Scientist: The target is a RAMA domain-containing protein from Actinomycetes.

Target sequence: MPTLSINFDPVVIAHLLKASGDDTVHVTLSLSTGAQTSSSSPVTPHGPLAELMQADLIKAGTVLTFHQRRAKRSGRAVVTADGQLIVDGHASPFPSPSKAAEAVTGNVINGWTLWHVEGVGRTLDDLRRELDSRTSR

Starting binder sequence: SKKEKMKKEIKKEFEKNKDKLIEFLKKILKKYKIKNPIFDYDLFFGDKNKAVIVLKPYGYDEKGKKYRPVNFLLFLEWDKGDITLKAIEVYLKN

Predicted structure:
Amino acid sequence: MPTLSINFDPVVIAHLLKASGDDTVHVTLSLSTGAQTSSSSPVTPHGPLAELMQADLIKAGTVLTFHQRRAKRSGRAVVTADGQLIVDGHASPFPSPSKAAEAVTGNVINGWTLWHVEGVGRTLDDLRRELDSRTSR
Amino acid sequence: SKKEKMKKEIKKEFEKNKDKLIEFLKKILKKYKIKNPIFDYDLFFGDKNKAVIVLKPYGYDEKGKKYRPVNFLLFLEWDKGDITLKAIEVYLKN
């Protein structure tokens, strides 16, 4: 029978409560096994999603989906704090939307147009265009 | 299928333990002034021994509009029947 073990200590709580400021902050807390406690350091998003995350156009925990009716394929992914994608059913995070899309579809494909923000209907490419409009003025 | 049975078992075990985690997270949510948060979650099942739960707490503002200031990613691993919470990733915004 699976048993979930969650160990908290005051240092973990203090780090989460201290993560404040005027800007978006990404924090990763690592919990050690056994008696030892881990402190986390802030994680800076890296890779092609970083600018979207820094602009708050997507967040860590944002769920991305796609559905290809003709190919009878669908997929789900979640954005991590460091800007990678974890795809449902796959062990390792992917460094880009297109790599994540390739893992699910089996084809080299443009992940920026494939992945949609769940519940909103916008693609990652739509978000890049919004970011560009903000910075271009 | 075997993967669906495992997802069900992970959800069952998570539900047994989530209140302890939720009480911890409520302290953080108080800072963001979410009163009486409702915790939705999604489960992403990785390869054979890893999973991610995305907690999506929300509340309502004064106008009755849904408000989701923060998500939590819970990284789980299991081995031979034990599930361990290995990390919490959080995206905090002021």

All structures and binding effects here are computed, not measured.

Does the binder variant F44→R/Y91→D raise binding?

Colleague: It doesn't; predicted binding falls sharply. Binder F44, on strand 1, rests against target V63, R76, A77, V78 and D88, while binder Y91, on strand 6, meets target T24, H26 and A60. Charges probably substitute poorly for these rings, but the variant has no reliable placement to confirm that.

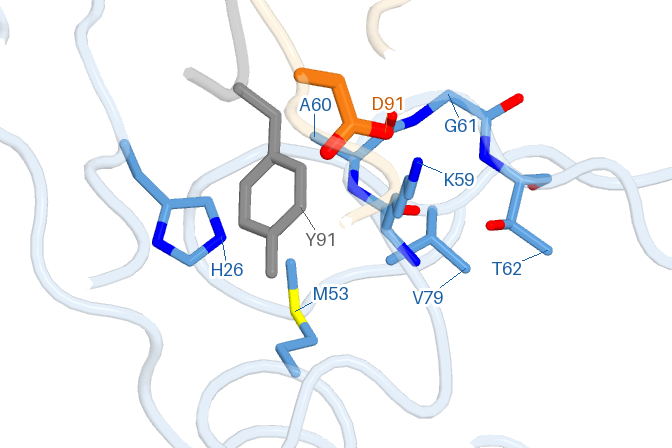
Y91→D overlaid on the earlier pose, with the old side chain gray, the new one orange, and target residues including H26 and A60 blue. The close-ups each come from a single predicted structure, whose polar contacts are dashed; only those that persist from model to model count as bonds in the text.

Scientist: After N17→L/Y91→M, how well does it bind?

Colleague: About as well as before, by prediction. On helix 1, leucine keeps the asparagine's contact with target L4 and adds I6. Methionine keeps target T24 but trades H26 and A60 for P45. Gains and losses may cancel, and the start remains the running best.

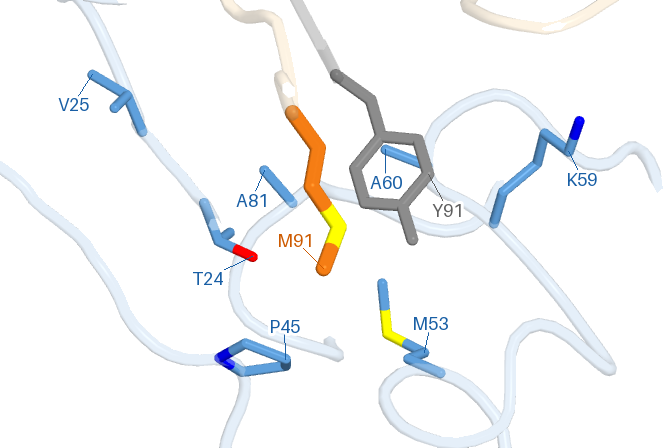
Y91→M near target T24, P45 and A60.

Scientist: Does N17→M/K93→L leave affinity intact?

Colleague: No, predicted affinity drops. Binder N17 lies against target L4, and binder K93, in the terminal loop, forms a salt bridge with target D56. Leucine cannot supply that charge, a plausible cost, although the new contacts are uncertain.

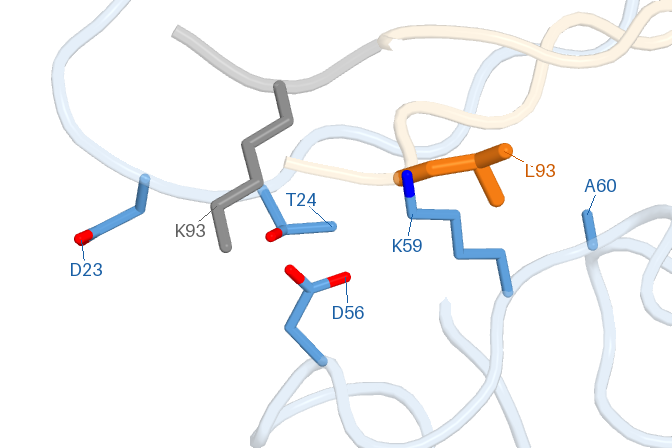
K93→L overlaid on the earlier pose near target D56 and K59.

Scientist: Does D47→P/F75→A give the target a stronger partner than the running best?

Colleague: No, a much weaker one is predicted. Binder D47 on strand 1 touches target A91, and binder F75 on strand 5 touches target I86. Proline may distort the strand and alanine may leave a gap, but the complex cannot be modelled with confidence.

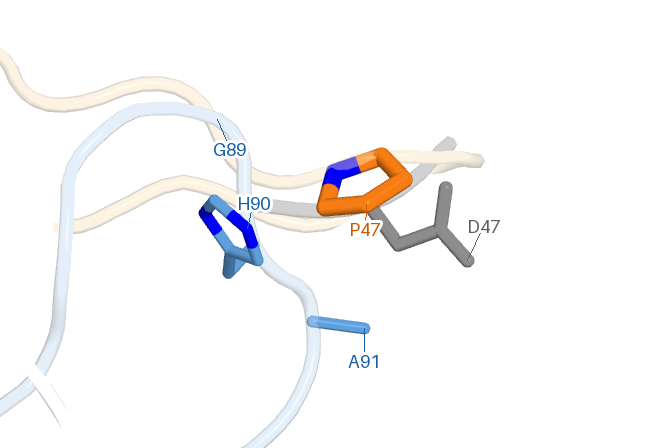
D47→P beside target G89, H90 and A91.

Scientist: Which direction does binding move with F24→I/F45→M?

Colleague: Upward, by a large predicted margin, so both substitutions carry forward. On helix 1, isoleucine retains target F8 and I13 but gives up L16. On strand 1, methionine preserves the backbone hydrogen bonds to target D88 and G89. Some contacts elsewhere disappear, so the contacts don't explain the gain.

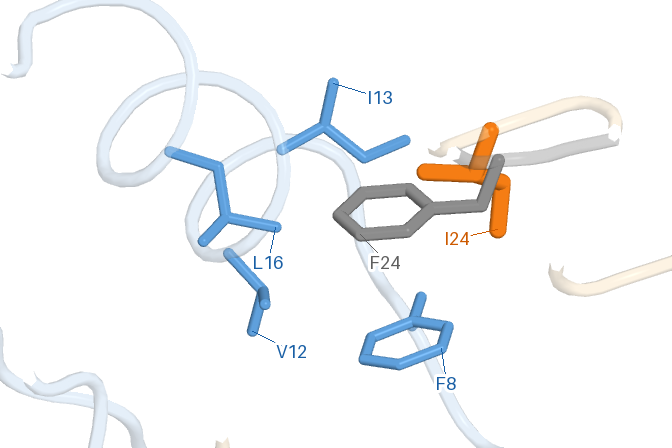
F24→I among target F8, V12, I13 and L16.

Scientist: Relative to the running best, is F44→E/I83→S tighter or looser?

Colleague: Far looser, as computed, with no dependable pose. Glutamate would replace the ring with a negative charge near target V78 and D88. On strand 6, serine removes the hydrophobic bulk that isoleucine sets against target P2 and L4. Either could hurt.

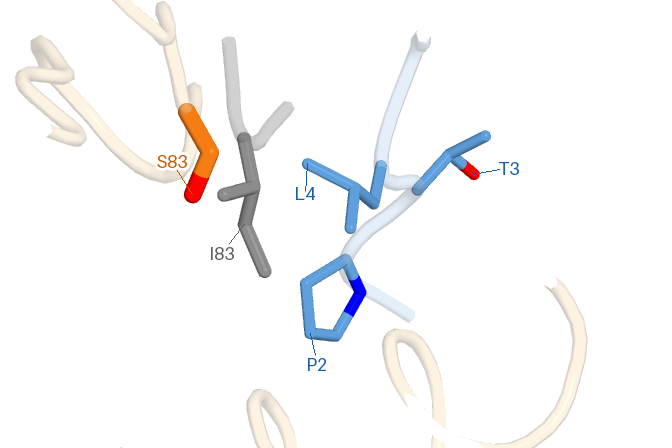
I83→S overlaid on the earlier pose beside target P2, T3 and L4.

Scientist: Does V90→K/L92→M raise binding?

Colleague: It doesn't; it lowers predicted binding greatly. Binder V90 on strand 6 only grazes target V25, whereas lysine reaches target L16 and S20 and hydrogen-bonds to the backbone of S20 and G21. In the loop, methionine meets target D22 where leucine meets A19. The whole pose shifts and binder I24 loses target F8, so the new contacts may come at the expense of overall fit.

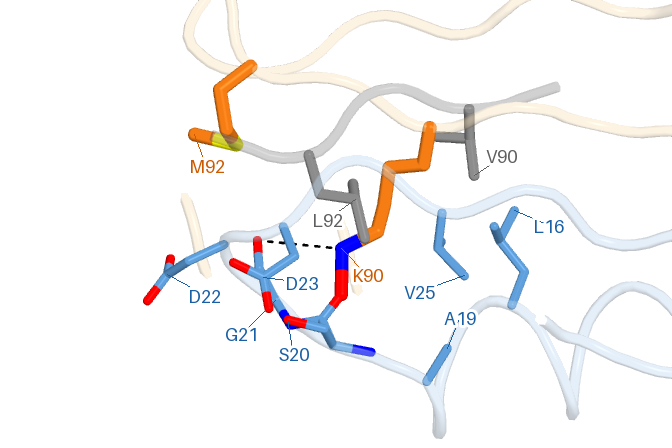
V90→K/L92→M near target L16, S20, G21 and D22.

Scientist: How well does it bind after D42→E/L76→H?

Colleague: Much less well, the prediction says. Binder D42 on strand 1 forms a salt bridge with target R76 but also sits near the like charge of target E118. A longer acid might upset that balance. Histidine adds polarity on strand 5, where leucine just brushes target L4. The new arrangement is too uncertain to choose between these explanations.

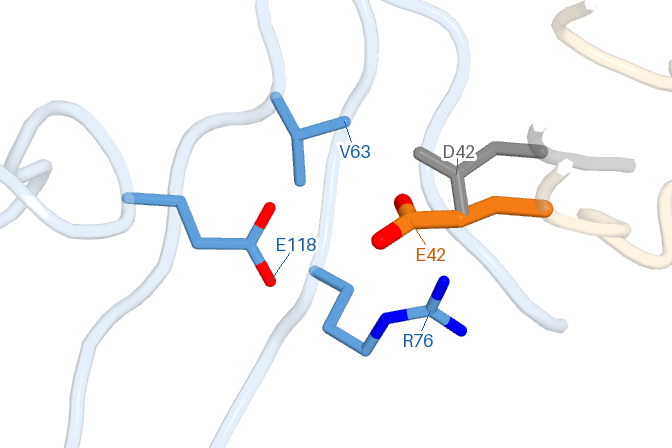
D42→E near target V63, R76 and E118.

Scientist: Is affinity intact with N71→Y/L92→K?

Colleague: No, computed affinity drops steeply, and no trustworthy pose emerges. Binder N71 on strand 5 hydrogen-bonds to the backbone of target A60 and nestles against G61, where tyrosine may be too bulky. Lysine replaces the leucine touching target A19, and this pair alone cannot separate the effects.

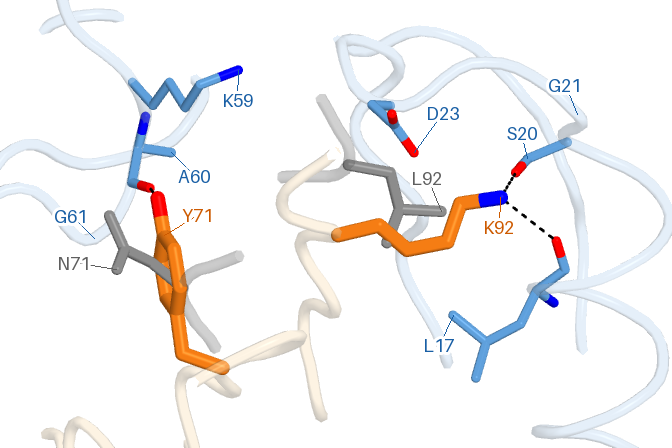
N71→Y/L92→K with target S20, G21, A60 and G61.

Scientist: Could you check whether F44→Q/N94→L makes a stronger partner?

Colleague: It makes a far weaker one, by prediction. Glutamine lacks the broad face that phenylalanine presents to target V63 and V78. At the binder's tail, N94 hydrogen-bonds to target D23, which a leucine side chain cannot do. Both losses are plausible, though the variant's contacts are unresolved.

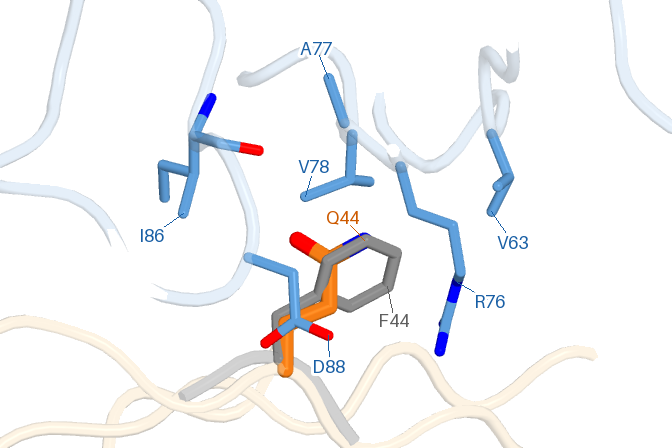
F44→Q overlaid on the earlier pose near target V63, R76 and V78.

Scientist: Which way does binding go with F14→Y/L92→K?

Colleague: Upward in the prediction, making this the running best. On helix 1, tyrosine only skims target L4, which phenylalanine packs against. Lysine exchanges the contact with target A19 for a hydrogen bond to the backbone of G21. Binder E9 also gains target M1, binder E13 bonds to the backbone of target L4, and binder A87 meets target H26. Since L92→K is tolerated here, N71→Y looks the likelier cause of the earlier drop.

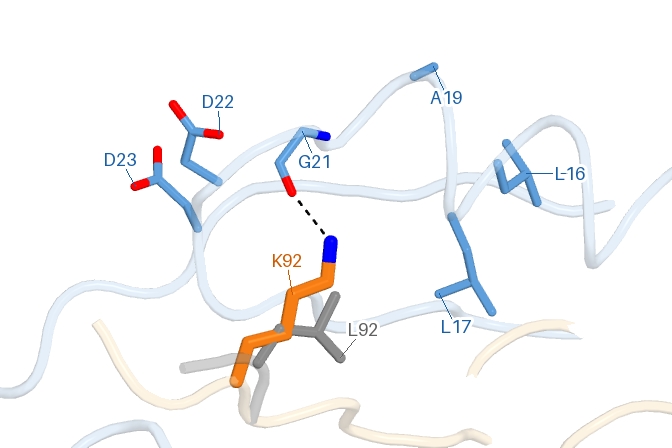
L92→K near target A19, G21 and D22.

Scientist: Is E9→Q/I88→V tighter or looser than that?

Colleague: Neither; predicted affinity roughly matches, so the running best stays. On helix 1, glutamine touches target L4 instead of M1. On strand 6, valine keeps the backbone pairing with target V27 and adds contact with L16. Binder E13 loses its hold on target T3 and L4, perhaps offsetting that.

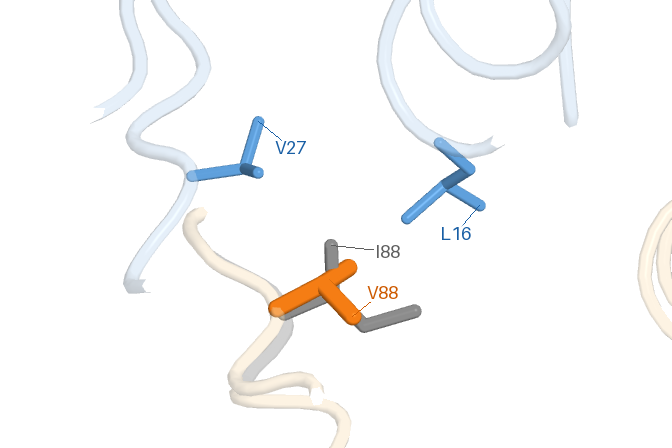
I88→V beside target L16 and V27.

Scientist: Tell me whether K16→Q/F44→I raises binding.

Colleague: It doesn't; predicted binding is much lower, with no clear placement. Binder K16 on helix 1 has no steady target contact, so suspicion falls on position 44. Isoleucine is hydrophobic, but its branched shape probably covers target V63 and R76 through V78 less well than a flat ring.

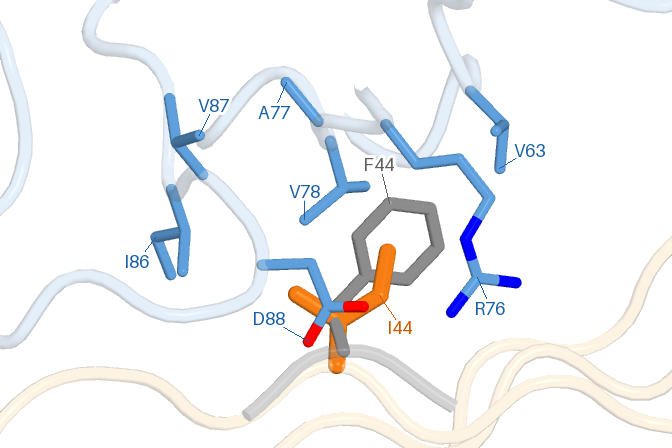
F44→I facing target V63, R76, A77 and V78.

Scientist: After Y14→E/F44→V, how well does it bind?

Colleague: Far less well, as modelled. Glutamate puts a charge where tyrosine lightly touches target L4, and valine may be too small to span the phenylalanine's site around target V78. That remains inference, since the bound geometry is unclear.

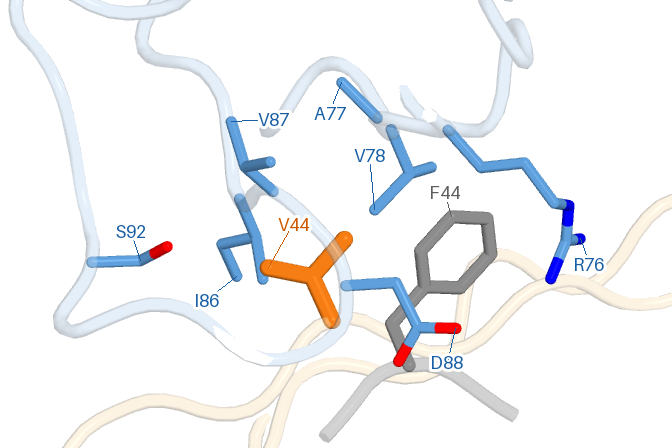
F44→V overlaid on the earlier pose near target R76, V78 and D88.

Scientist: Does F44→Y/I83→M preserve affinity?

Colleague: No, expected affinity falls a long way, and the pose is indeterminate. Tyrosine keeps the ring, but its hydroxyl may not fit among target V63, V78 and D88. Alternatively, flexible methionine may unsettle strand 6, where binder I83 contacts target L4 and pairs with the backbone of S5.

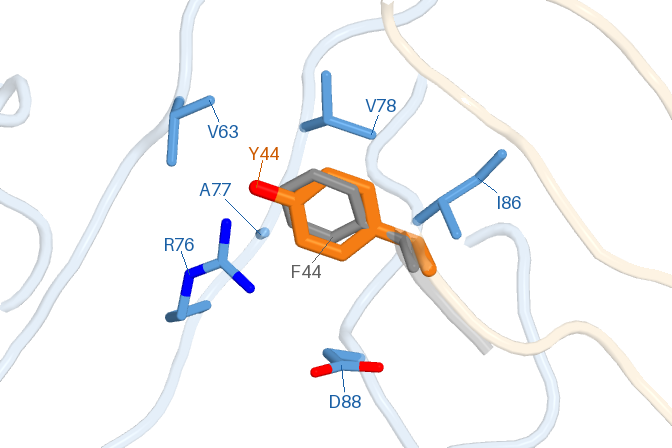
F44→Y overlaid on the earlier pose near target V63, V78 and D88.

Scientist: Does the target get a stronger partner with L21→I/G46→S?

Colleague: Yes, a stronger one is predicted, and both substitutions are kept. On helix 1, isoleucine contacts target I6 where leucine contacts F8. On strand 1, glycine scarcely reaches target H90, whereas serine pairs backbone to backbone with target S92. Binder K20 and L85 also engage target I6. Either region could supply the benefit.

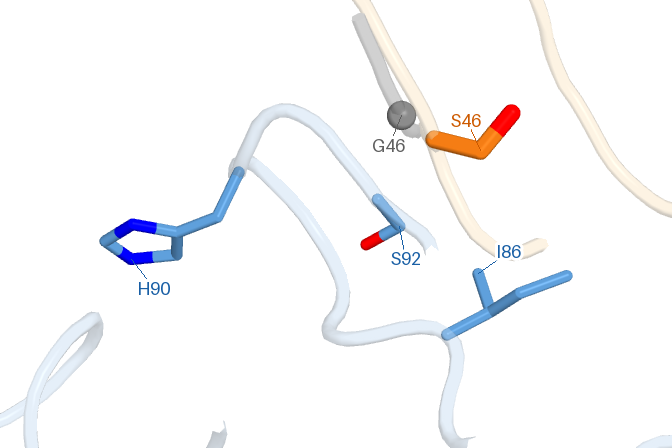
G46→S near target I86, H90 and S92.

Scientist: Which design ranks best overall?

Colleague: The one carrying F14→Y/L21→I/F24→I/F45→M/G46→S/L92→K, predicted to bind far better than the start.

Its sequence: SKKEKMKKEIKKEYEKNKDKIIEILKKILKKYKIKNPIFDYDLFMSDKNKAVIVLKPYGYDEKGKKYRPVNFLLFLEWDKGDITLKAIEVYKKN

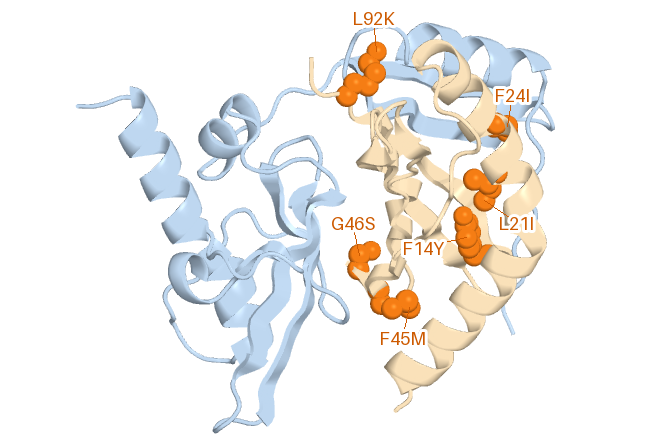
The final complex, with the target pale blue, the binder pale orange and the substituted side chains as orange spheres.

Scientist: What does this target want from a binder?

Colleague: The predictions favor phenylalanine at binder position 44, against target V63 and R76 through V78. Every variant replacing it fares far worse, although each carries a second substitution. They also favor backbone pairing, from binder M45 and S46 to target G89 and S92, and from binder strand 6 to target T3, V25, V27 and L29.

The best design sets aliphatic side chains at binder 21, 24 and 83 against target I6, F8, I13 and L4. It keeps a short acid at binder 42 for target R76, a small amide at binder 71 for the backbone of target A60, and lysine at binder 92 for the backbone around target G21.

With the caution that all substitutions come in pairs, the predictions argue against charges at binder 90 and 91, proline at 47, a bulky ring at 71, trimming the hydrophobic side chains at 75 and 83, and removing the lysine at 93.